The target was dihydroneopterin aldolase from a Rhodospirillaceae bacterium.

Target sequence: MADIVTKLFLEDLEVLVDIGIHDFEINKPQRLQISVSVSLDPAQIDDADEIGATFDYDFIRSEIKELVGSRRFNLQETLCRLILEKITIEKSVVGATVTTKKIDVYPDCAGVGVQMTYTA

Starting minibinder sequence: NEIRELYSAGFEGLIERLRREMPNFDGEAAIRRLAKTIRKAAELLRREDGGLAARLEEKAREIEAIPPDDPALAEEIIRILEESIALLQ

Modelled complex:
């Protein structure tokens, strides 16, 4: 019998991040779009109203904003991985995908980014 | 204002990259995407400042008026983005 996996997601959160390795990027925050998808184990989320703060989308949004405000990053991969690590601490998480995109790099494309997926 | 700050930073980033000799971009796609971006800023700011929103809409139309094969396309985009940043201050 196929298992049904519930996904919780936050799409295209726009933040200012001090990120990049080029001299013109250092100390010049740029727009990133950050998206998160979290797959939850239904056996561990009975009474979903009682899911811990780490799966509350308000909490996820706050954690991302705190992380991007706490330091400078060189690579989108590092930021993407750290967000993924914060999300996957919870036992009820059976999968997660984090996407970051710089959206102001090329005028003719939507963005350049990194996507990382965790599967338990 | 978070919206003004986000879009100002975005326009500044694009200007910086265009000035670093980025001549290899699709002019039609760039015009379309930039006009959409400026209009999104206008939409988000309309309730707060309708006059600003109207001026940003004018900037989007200025972008759309540039011929996609204009040899000065990057310079025209930069000028219009600089004017848009000034409006957002």
């Amino acid at each position: 019998m196929a298992d049904i996996v519930t996904k919780l997601f936050l799409e295209d959160l726009e933040v200012l991040v001090d990120i990049g390795i080029h001299d013109f990027e250092i100390n010049k925050p740029q727009r990133l779009q950050i998206s998160v998808s979290v797959s939850l184990d239904p056996a561990q989320i009975d009474d979903a109203d009682e899911i811990g703060a780490t799966f509350d989308y308000d909490f996820i949004r706050s954690e991302i904003k705190e992380l991007v405000g706490s330091r400078r990053f060189n690579l989108q991969e590092t930021l993407c991985r750290l967000i993924l690590e914060k999300i996957t601490i919870e036992k009820s998480v059976v999968g997660a995908t984090v996407t970051t995109k710089k959206i102001d790099v090329y005028p003719d494309c939507a963005g350049v980014g990194v996507q990382m997926t965790y599967t338990a | 204002n978070e919206i003004r700050e986000l879009y100002s930073a975005g326009f500044e980033g694009l200007i910086e990259r265009l000035r670093r000799e980025m001549p290899n971009f699709d002019g039609e796609a760039a015009i379309r995407r930039l006009a959409k971006t400026i209009r999104k800023a206008a939409e988000l700011l309309r309730r707060e400042d309708g006059g600003l929103a109207a001026r940003l809409e004018e900037k989007a139309r200025e972008i759309e008026a540039i011929p996609p094969d204009d040899p000065a396309l990057a310079e025209e985009i930069i000028r219009i983005l600089e004017e848009s940043i000034a409006l957002l201050q």

Every structure and every effect on binding described here came from computation, and none was measured in an experiment.

The first variant, E2R/Y7A, altered the binder's first helix, where Glu2 formed a salt bridge with target Lys65 and Tyr7 grazed target Arg31. Predicted affinity decreased, leaving the starting design as the incumbent. Arg2 only brushed target Glu14, Val15 and Leu16, and Ala7 made no lasting contact. Losing the charge pair was a plausible cause, although removing the aromatic ring may also have mattered.

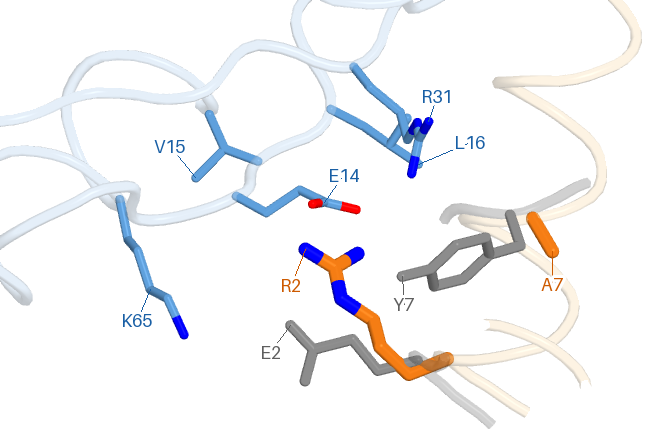
E2R/Y7A near target Glu14, Val15, Leu16, Arg31 and Lys65, with old side chains gray, new ones orange and target residues blue. Throughout, dashed lines are the polar contacts of just the one model drawn; the text goes by what most predictions agree on, which may be fewer bonds.

L6E/Y7Q/E16A/D26A replaced binder Leu6, which lay against target Glu14, Val15, Leu16 and Arg31, along with its neighbor Tyr7. Binder Glu16 had rested on target Phe24, and loop residue Asp26 had made a backbone hydrogen bond to target Asp108. By the model, this variant was far less likely to bind. It could not be placed reliably, perhaps because a carboxylate suited the leucine's partly hydrophobic site poorly.

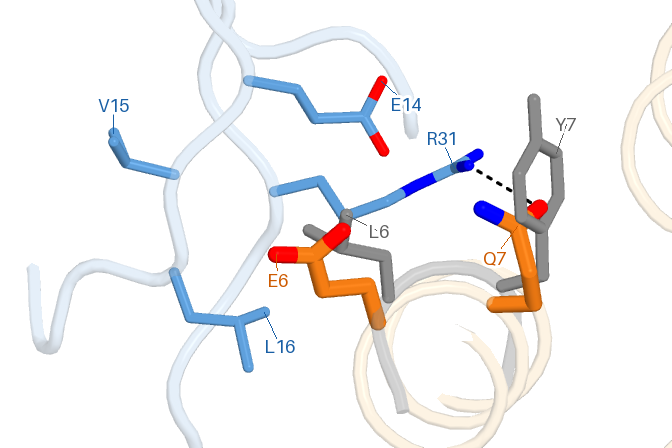
L6E/Y7Q beside target Glu14, Val15, Leu16 and Arg31.

E2R/L18Q combined the charge reversal opposite target Lys65 with a substitution of binder Leu18, which leaned on target Pro107. The pair was predicted to impair binding severely, and no dependable pose emerged. Giving up both a salt bridge and a nonpolar contact may have loosened the first helix at both ends.

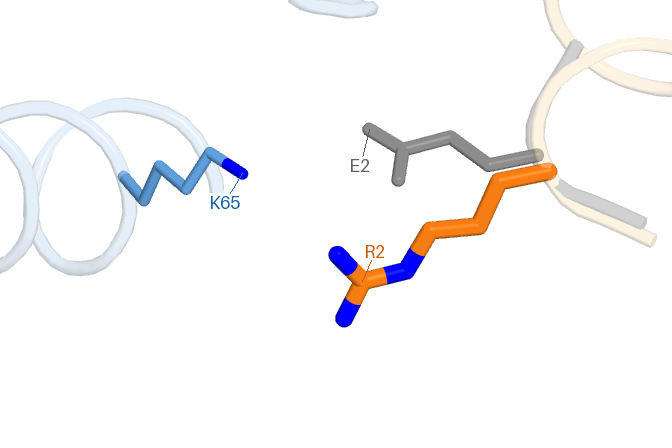
E2R near target Lys65, with the variant laid onto the earlier design's pose.

In G10N/E16Q, the substitutions fell on binder Gly10, which lightly touched target Arg31 and Asp104, and Glu16, which met target Phe24. Predicted affinity fell sharply, and the binder's position became uncertain. Since glutamine is close to glutamate in shape, crowding by a new side chain at position 10 seemed the likelier cause.

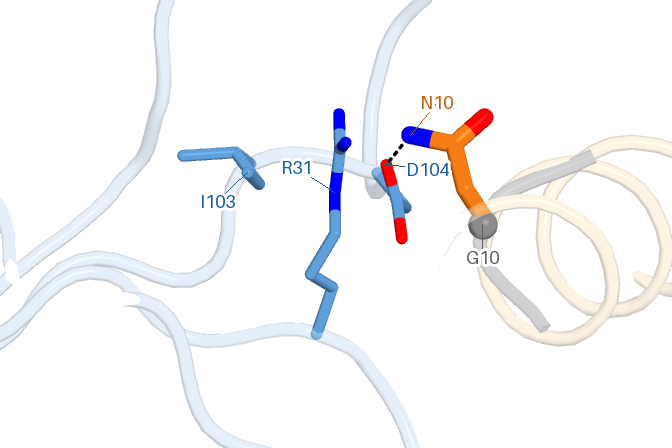
G10N beside target Arg31, Ile103 and Asp104.

R17Y/T37K changed both interface helices. Binder Arg17 had contacted target Phe24 and Val105, with a salt bridge to Glu25 and a hydrogen bond to Gln30, but lay near the target's positive Lys102. Thr37, in the second helix, scarcely reached target Arg31. The variant was predicted to bind more tightly and became the incumbent.

Tyr17 settled against target Tyr106 and Pro107. Lys37, despite the nearby positive charge of target Arg31, formed a salt bridge with target Asp104 and a hydrogen bond to the Ile103 backbone. Binder Tyr7 also engaged Arg31, and binder Leu14 gained a hydrogen bond between its backbone and that of Asp104. Aromatic packing, relief of repulsion from Lys102 and the new polar bonds could each have contributed.

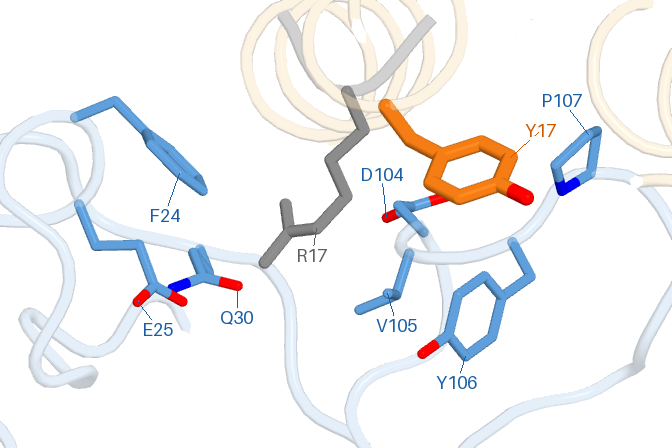
R17Y among target Phe24, Glu25, Gln30 and Asp104 through Pro107.

E16L/F25D/D26Y/K37A removed that lysine and the glutamate on target Phe24. It also changed the binder's loop, where Phe25 covered target Pro107 and Asp108 and Asp26 bonded to Asp108. The modelled binding was much weaker. Asp25 and Ala37 had no stable partners, Leu16 skimmed target Phe24 and Lys28, and Tyr26 lay on Pro107 and Asp108. Binder Tyr17 shifted to target Phe24, Glu25 and Val105. The new ring at position 26 apparently could not make up for the losses.

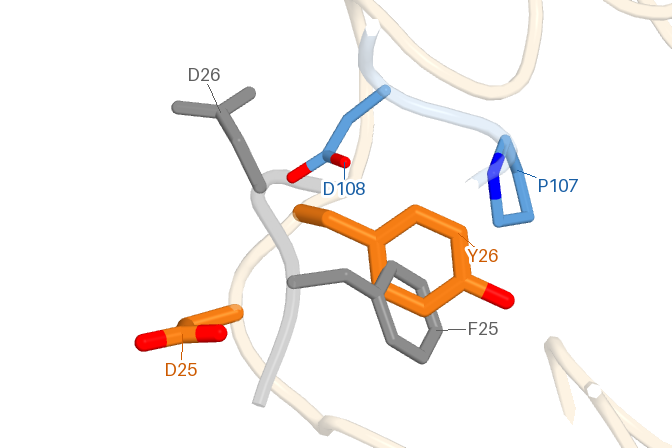
F25D/D26Y next to target Pro107 and Asp108.

G10A/F25D added a methyl group at binder Gly10, close to target Asp104, and again took the phenyl ring off target Pro107 and Asp108. This was predicted to be very harmful. Ala10 fitted against target Arg31 and Asp104, but Asp25 hardly reached Asp108, and binder Asp26 lost its backbone hydrogen bond. An acid facing another acid, in place of a ring against proline, probably unsettled the loop, though the alanine could have shared the blame.

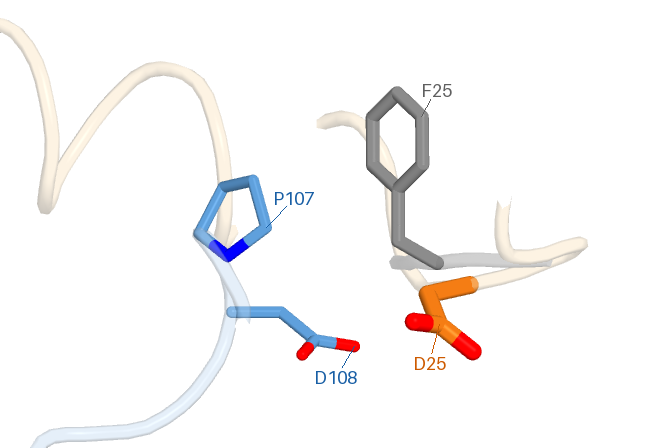
F25D facing target Pro107 and Asp108.

E16I alone exchanged the binder glutamate lying on target Phe24 for a branched hydrocarbon. The substitution was predicted to be harmless but brought no clear gain, so it was not kept. Ile16 rested on the same ring, suggesting that this contact did not need a charge.

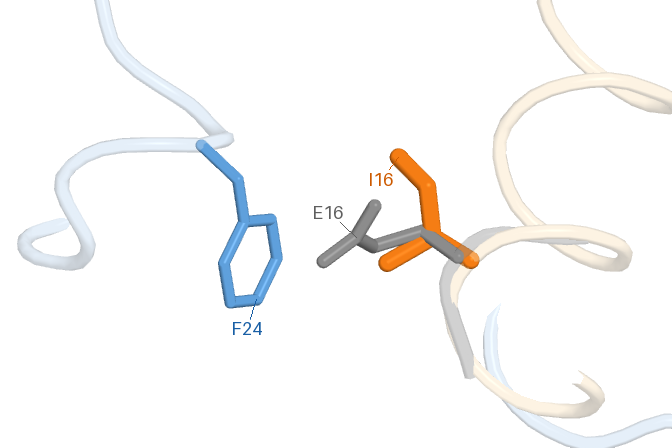
E16I against target Phe24.

L14K/L18F/A29S/A30G altered binder residues around a single target loop. Leu14 had contacted that loop at Asp104 and Pro107, Leu18 faintly at Pro107, and the second helix's Ala29 and Ala30 at Asp108 and Pro107, respectively. Binding became far less likely in the model, which gave no trustworthy arrangement. A charge near the proline or a helix-weakening glycine might have been responsible, but the effects could not be separated.

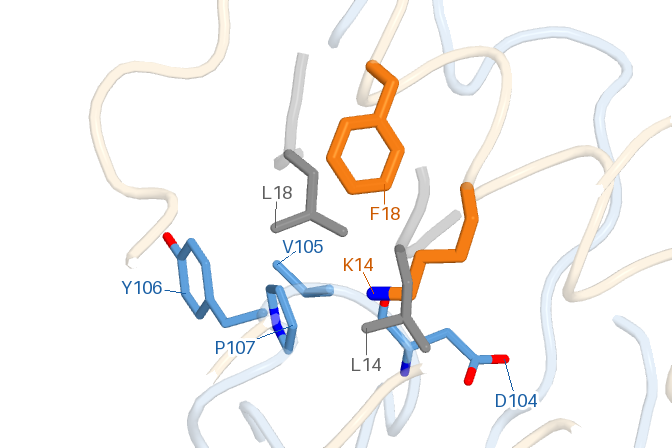
L14K/L18F alongside target Asp104, Val105, Tyr106 and Pro107.

E16I/K37N paired the isoleucine opposite target Phe24 with replacement of binder Lys37, which bonded to target Ile103 and Asp104. Predicted affinity was essentially unchanged, and the incumbent stayed. Asn37 hydrogen-bonded to target Arg31, while binder Glu12 gained a salt bridge with target Lys28. The lysine's bonds thus seemed replaceable, perhaps because a neutral amide turned Arg31 from a repelling neighbor into a partner.

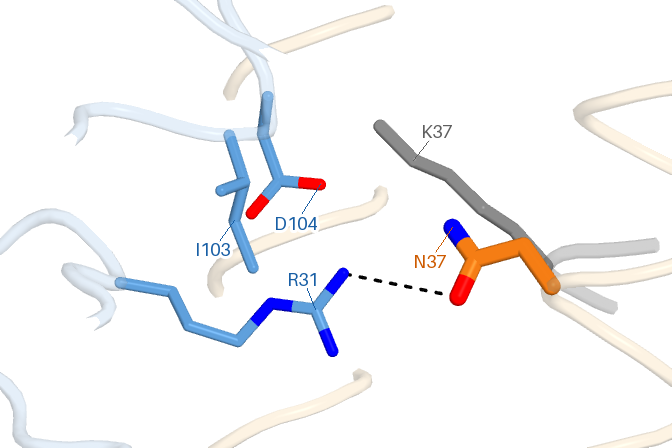
K37N near target Arg31, Ile103 and Asp104.

G10L/L14H replaced the binder glycine bordering target Asp104 and the leucine one helical turn away, which touched Asp104 and Pro107. A large decrease in predicted affinity followed. With no reliable pose to inspect, one could only infer that this face of the helix lacked room for the new side chains.

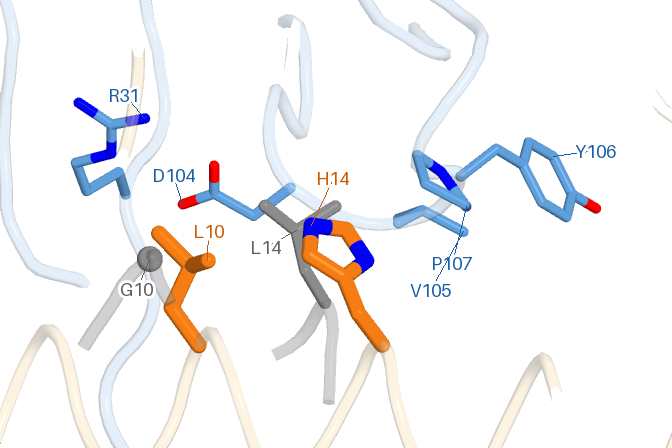
G10L/L14H with target Arg31 and Asp104 through Pro107.

G10E/F25H changed the same glycine together with binder Phe25, the ring on target Pro107 and Asp108. The variant was predicted to bind far more weakly, and its placement was unresolved. Glutamate may have crowded or repelled target Asp104, while the smaller, more polar histidine may have been a poor stand-in for phenylalanine.

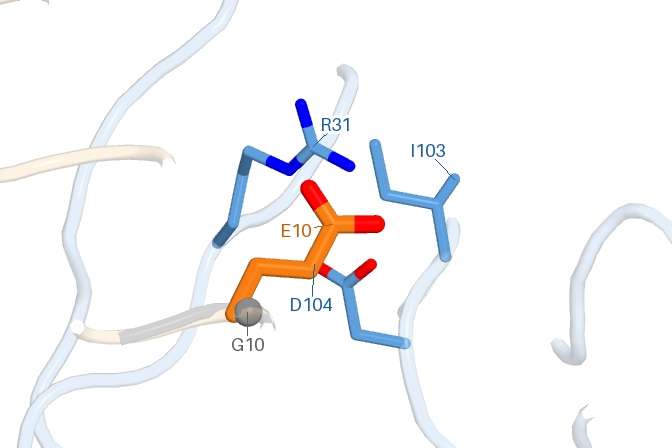
G10E near target Arg31, Ile103 and Asp104, with the variant overlaid on the earlier design's pose.

E16A/A30V shortened the binder side chain on target Phe24 and enlarged binder Ala30, which sat against target Pro107. Together they were predicted to impair binding greatly. Ala16 still reached Phe24, and Val30 touched target Pro107 and Asp108. However, binder Asp26 lost its hydrogen bond to Asp108, Ala29 lost its contact there, and Arg33 left target Ala110. The bulkier valine may have wedged the second helix away from the target loop.

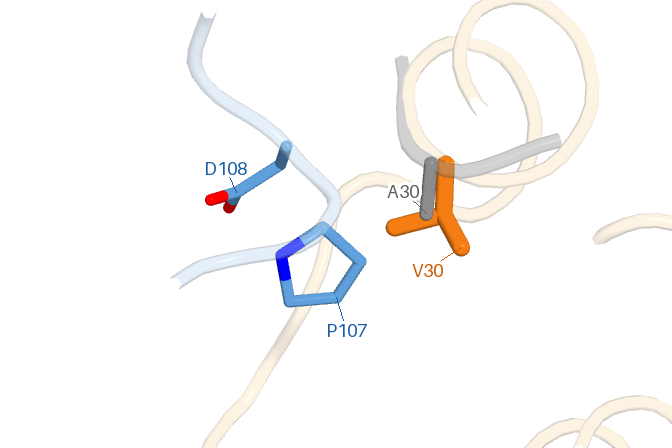
A30V beside target Pro107 and Asp108.

L14M/R33W replaced binder Leu14, on target Asp104 and Pro107, and binder Arg33, which stretched along target Asp108, Cys109 and Ala110. Computed affinity dropped steeply. Yet Trp33 kept the same partners, and Met14 contacted Asp104, Pro107 and also target Tyr106. Binder Leu34 did lose touch with Pro107, but the contacts did not readily explain so large an effect.

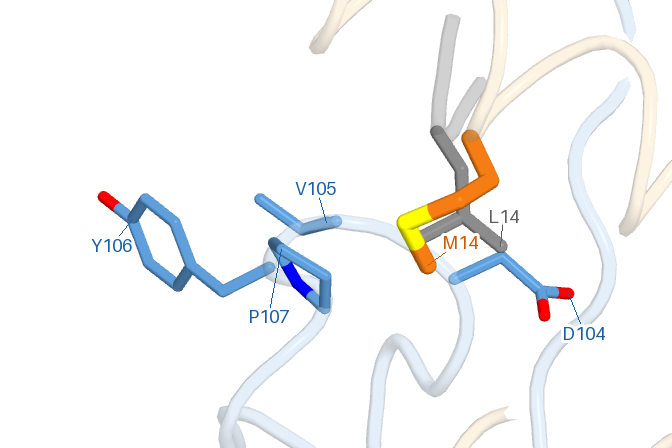
L14M with target Asp104, Val105, Tyr106 and Pro107.

G13M put a long, flexible side chain on the first helix, where binder Gly13 had only grazed target Asp104. Predicted affinity increased, and this variant became the incumbent. Met13 reached target Phe24, Glu25, Lys28 and Gln30. Binder Glu16 gained a salt bridge with Lys28, binder Glu5 met target Leu16, and binder Tyr17 traded target Tyr106 and Pro107 for His22. Methionine probably filled space that glycine had left empty, lying against the phenyl ring and the hydrocarbon portions of the polar side chains.

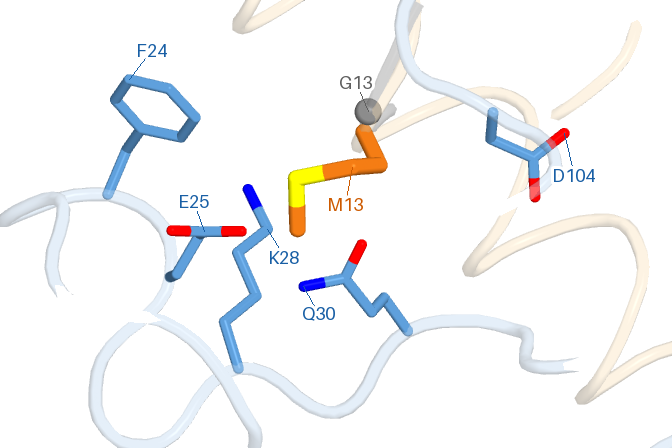
G13M among target Phe24, Glu25, Lys28, Gln30 and Asp104.

L18A/R33S trimmed binder Leu18, on target Pro107, and binder Arg33, which now hydrogen-bonded to the target's Asp108 backbone as well as lying along Asp108 through Ala110. The model made this variant less likely to bind. Ala18 lost contact, and Ser33 only brushed target Pro107 and Cys109. Reduced coverage of that loop apparently outweighed gains elsewhere, including a hydrogen bond from binder Tyr7 to target Arg31.

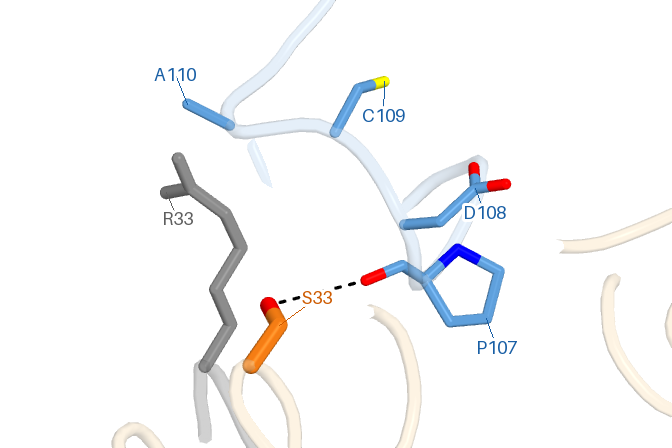
R33S alongside target Pro107, Asp108, Cys109 and Ala110.

A30V was then tried alone, at the binder alanine touching target Pro107 and Asp108. It was predicted to be harmful. Valine retained both partners, but on the other helix binder Tyr17 lost its contact with target His22 and a hydrogen bond to target Glu25. Extra bulk in a snug site may have shifted the binder, and valine also tends to suit helices less well than alanine.

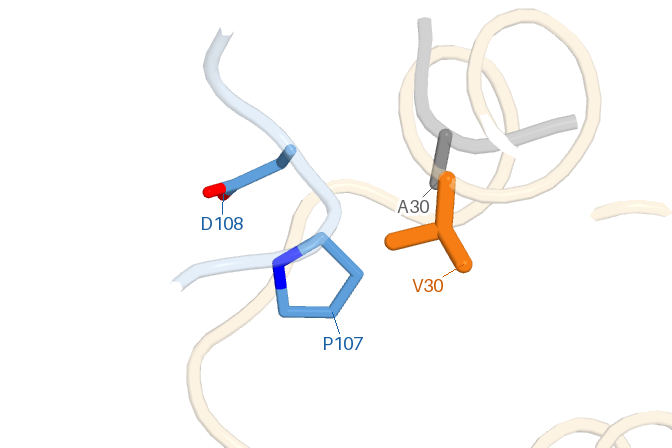
A30V against target Pro107 and Asp108.

E5R/G10S/L14F/A30R changed binder Glu5 on target Leu16, Gly10 near target Arg31 and Asp104, Leu14 on Asp104, and Ala30 on target Pro107 and Asp108. Much weaker binding was predicted, without a credible pose. Every replacement was larger than the original, so crowding was plausible, especially from arginine at position 30.

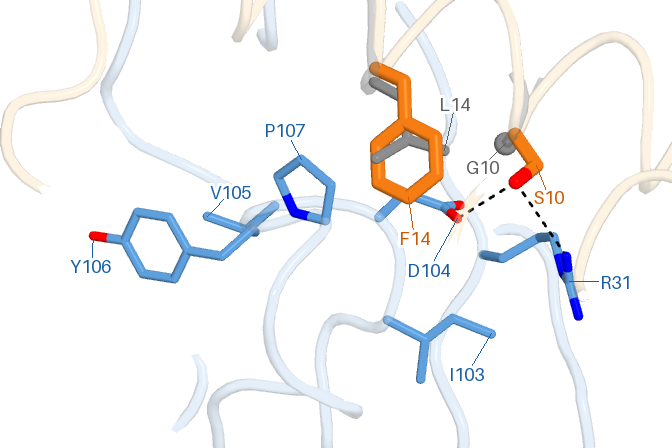
G10S/L14F near target Arg31 and Ile103 through Pro107.

L14Q/E16I/M22F/D26N involved binder Leu14, on target Asp104, and Glu16, which touched target Phe24 and paired with target Lys28. In the binder's loop, Met22 had no consistent partner and Asp26 made its backbone bond to target Asp108. The combination was predicted to improve binding and became the incumbent.

Gln14 stayed on Asp104 and added a hydrogen bond to the backbone of target Val105. Ile16 lay against Phe24 and Lys28, Asn26 kept the backbone bond while nestling against Asp108, and Phe22 made no lasting target contact. Binder Glu12 took over the salt bridge with Lys28, and binder Ala9 met target Leu16. The added hydrogen bond and the removal of a negative charge beside Asp108 were reasonable explanations, but neither was tested alone.

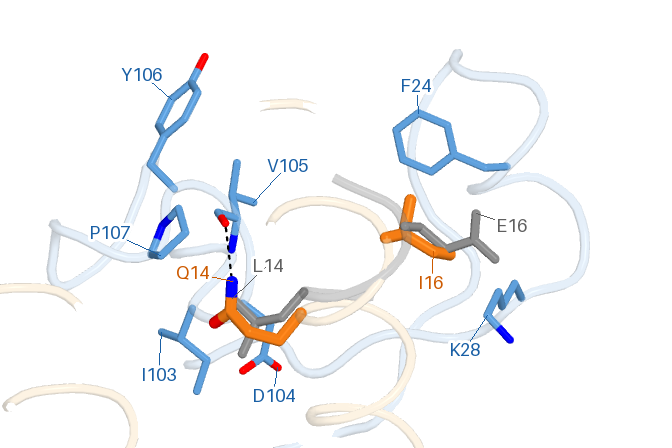
L14Q/E16I with target Phe24, Lys28 and Ile103 through Pro107.

That variant was the best design overall. It carried G13M/L14Q/E16I/R17Y/M22F/D26N/T37K, had a confidently modelled interface, and was predicted to bind far more tightly than the starting design.

Final sequence: NEIRELYSAGFEMQIIYLRREFPNFNGEAAIRRLAKKIRKAAELLRREDGGLAARLEEKAREIEAIPPDDPALAEEIIRILEESIALLQ

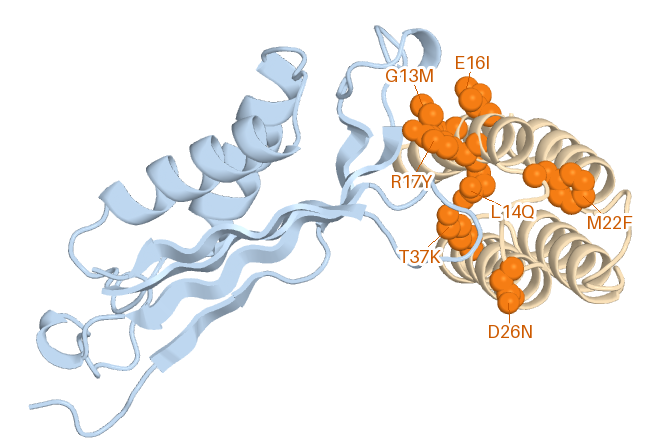
The whole final complex, with the target pale blue, the binder pale orange and side chains that differ from the start as orange spheres.

Taken together, the predictions favored a binder that closely enclosed the target loop from Ile103 to Ala110. On the binder, this meant nonpolar Leu18, aromatic Phe25 and a small Ala30 around target Pro107, with Ala29 and the long Arg33 along target Asp108. Polar groups suited the loop's edges, with glutamine at binder position 14, asparagine or aspartate at 26, and lysine or asparagine at 37. Around target Phe24, the model favored methionine at binder position 13, the only gain traced to a single substitution, accompanied by tyrosine at 17 and either isoleucine or glutamate at 16. Near the binder's N-terminus, the favored designs kept Leu6 on the target's strands and Glu2 paired with target Lys65.

The clearest change to avoid, by these predictions, was added bulk at binder position 30. Variants also fared poorly whenever they gave Gly10 a side chain, made Leu6, Leu18 or Phe25 polar, reversed the charge of Glu2, replaced Arg33, or put lysine, histidine, methionine or phenylalanine at position 14. Those binder substitutions always came with others, so their individual costs remained uncertain.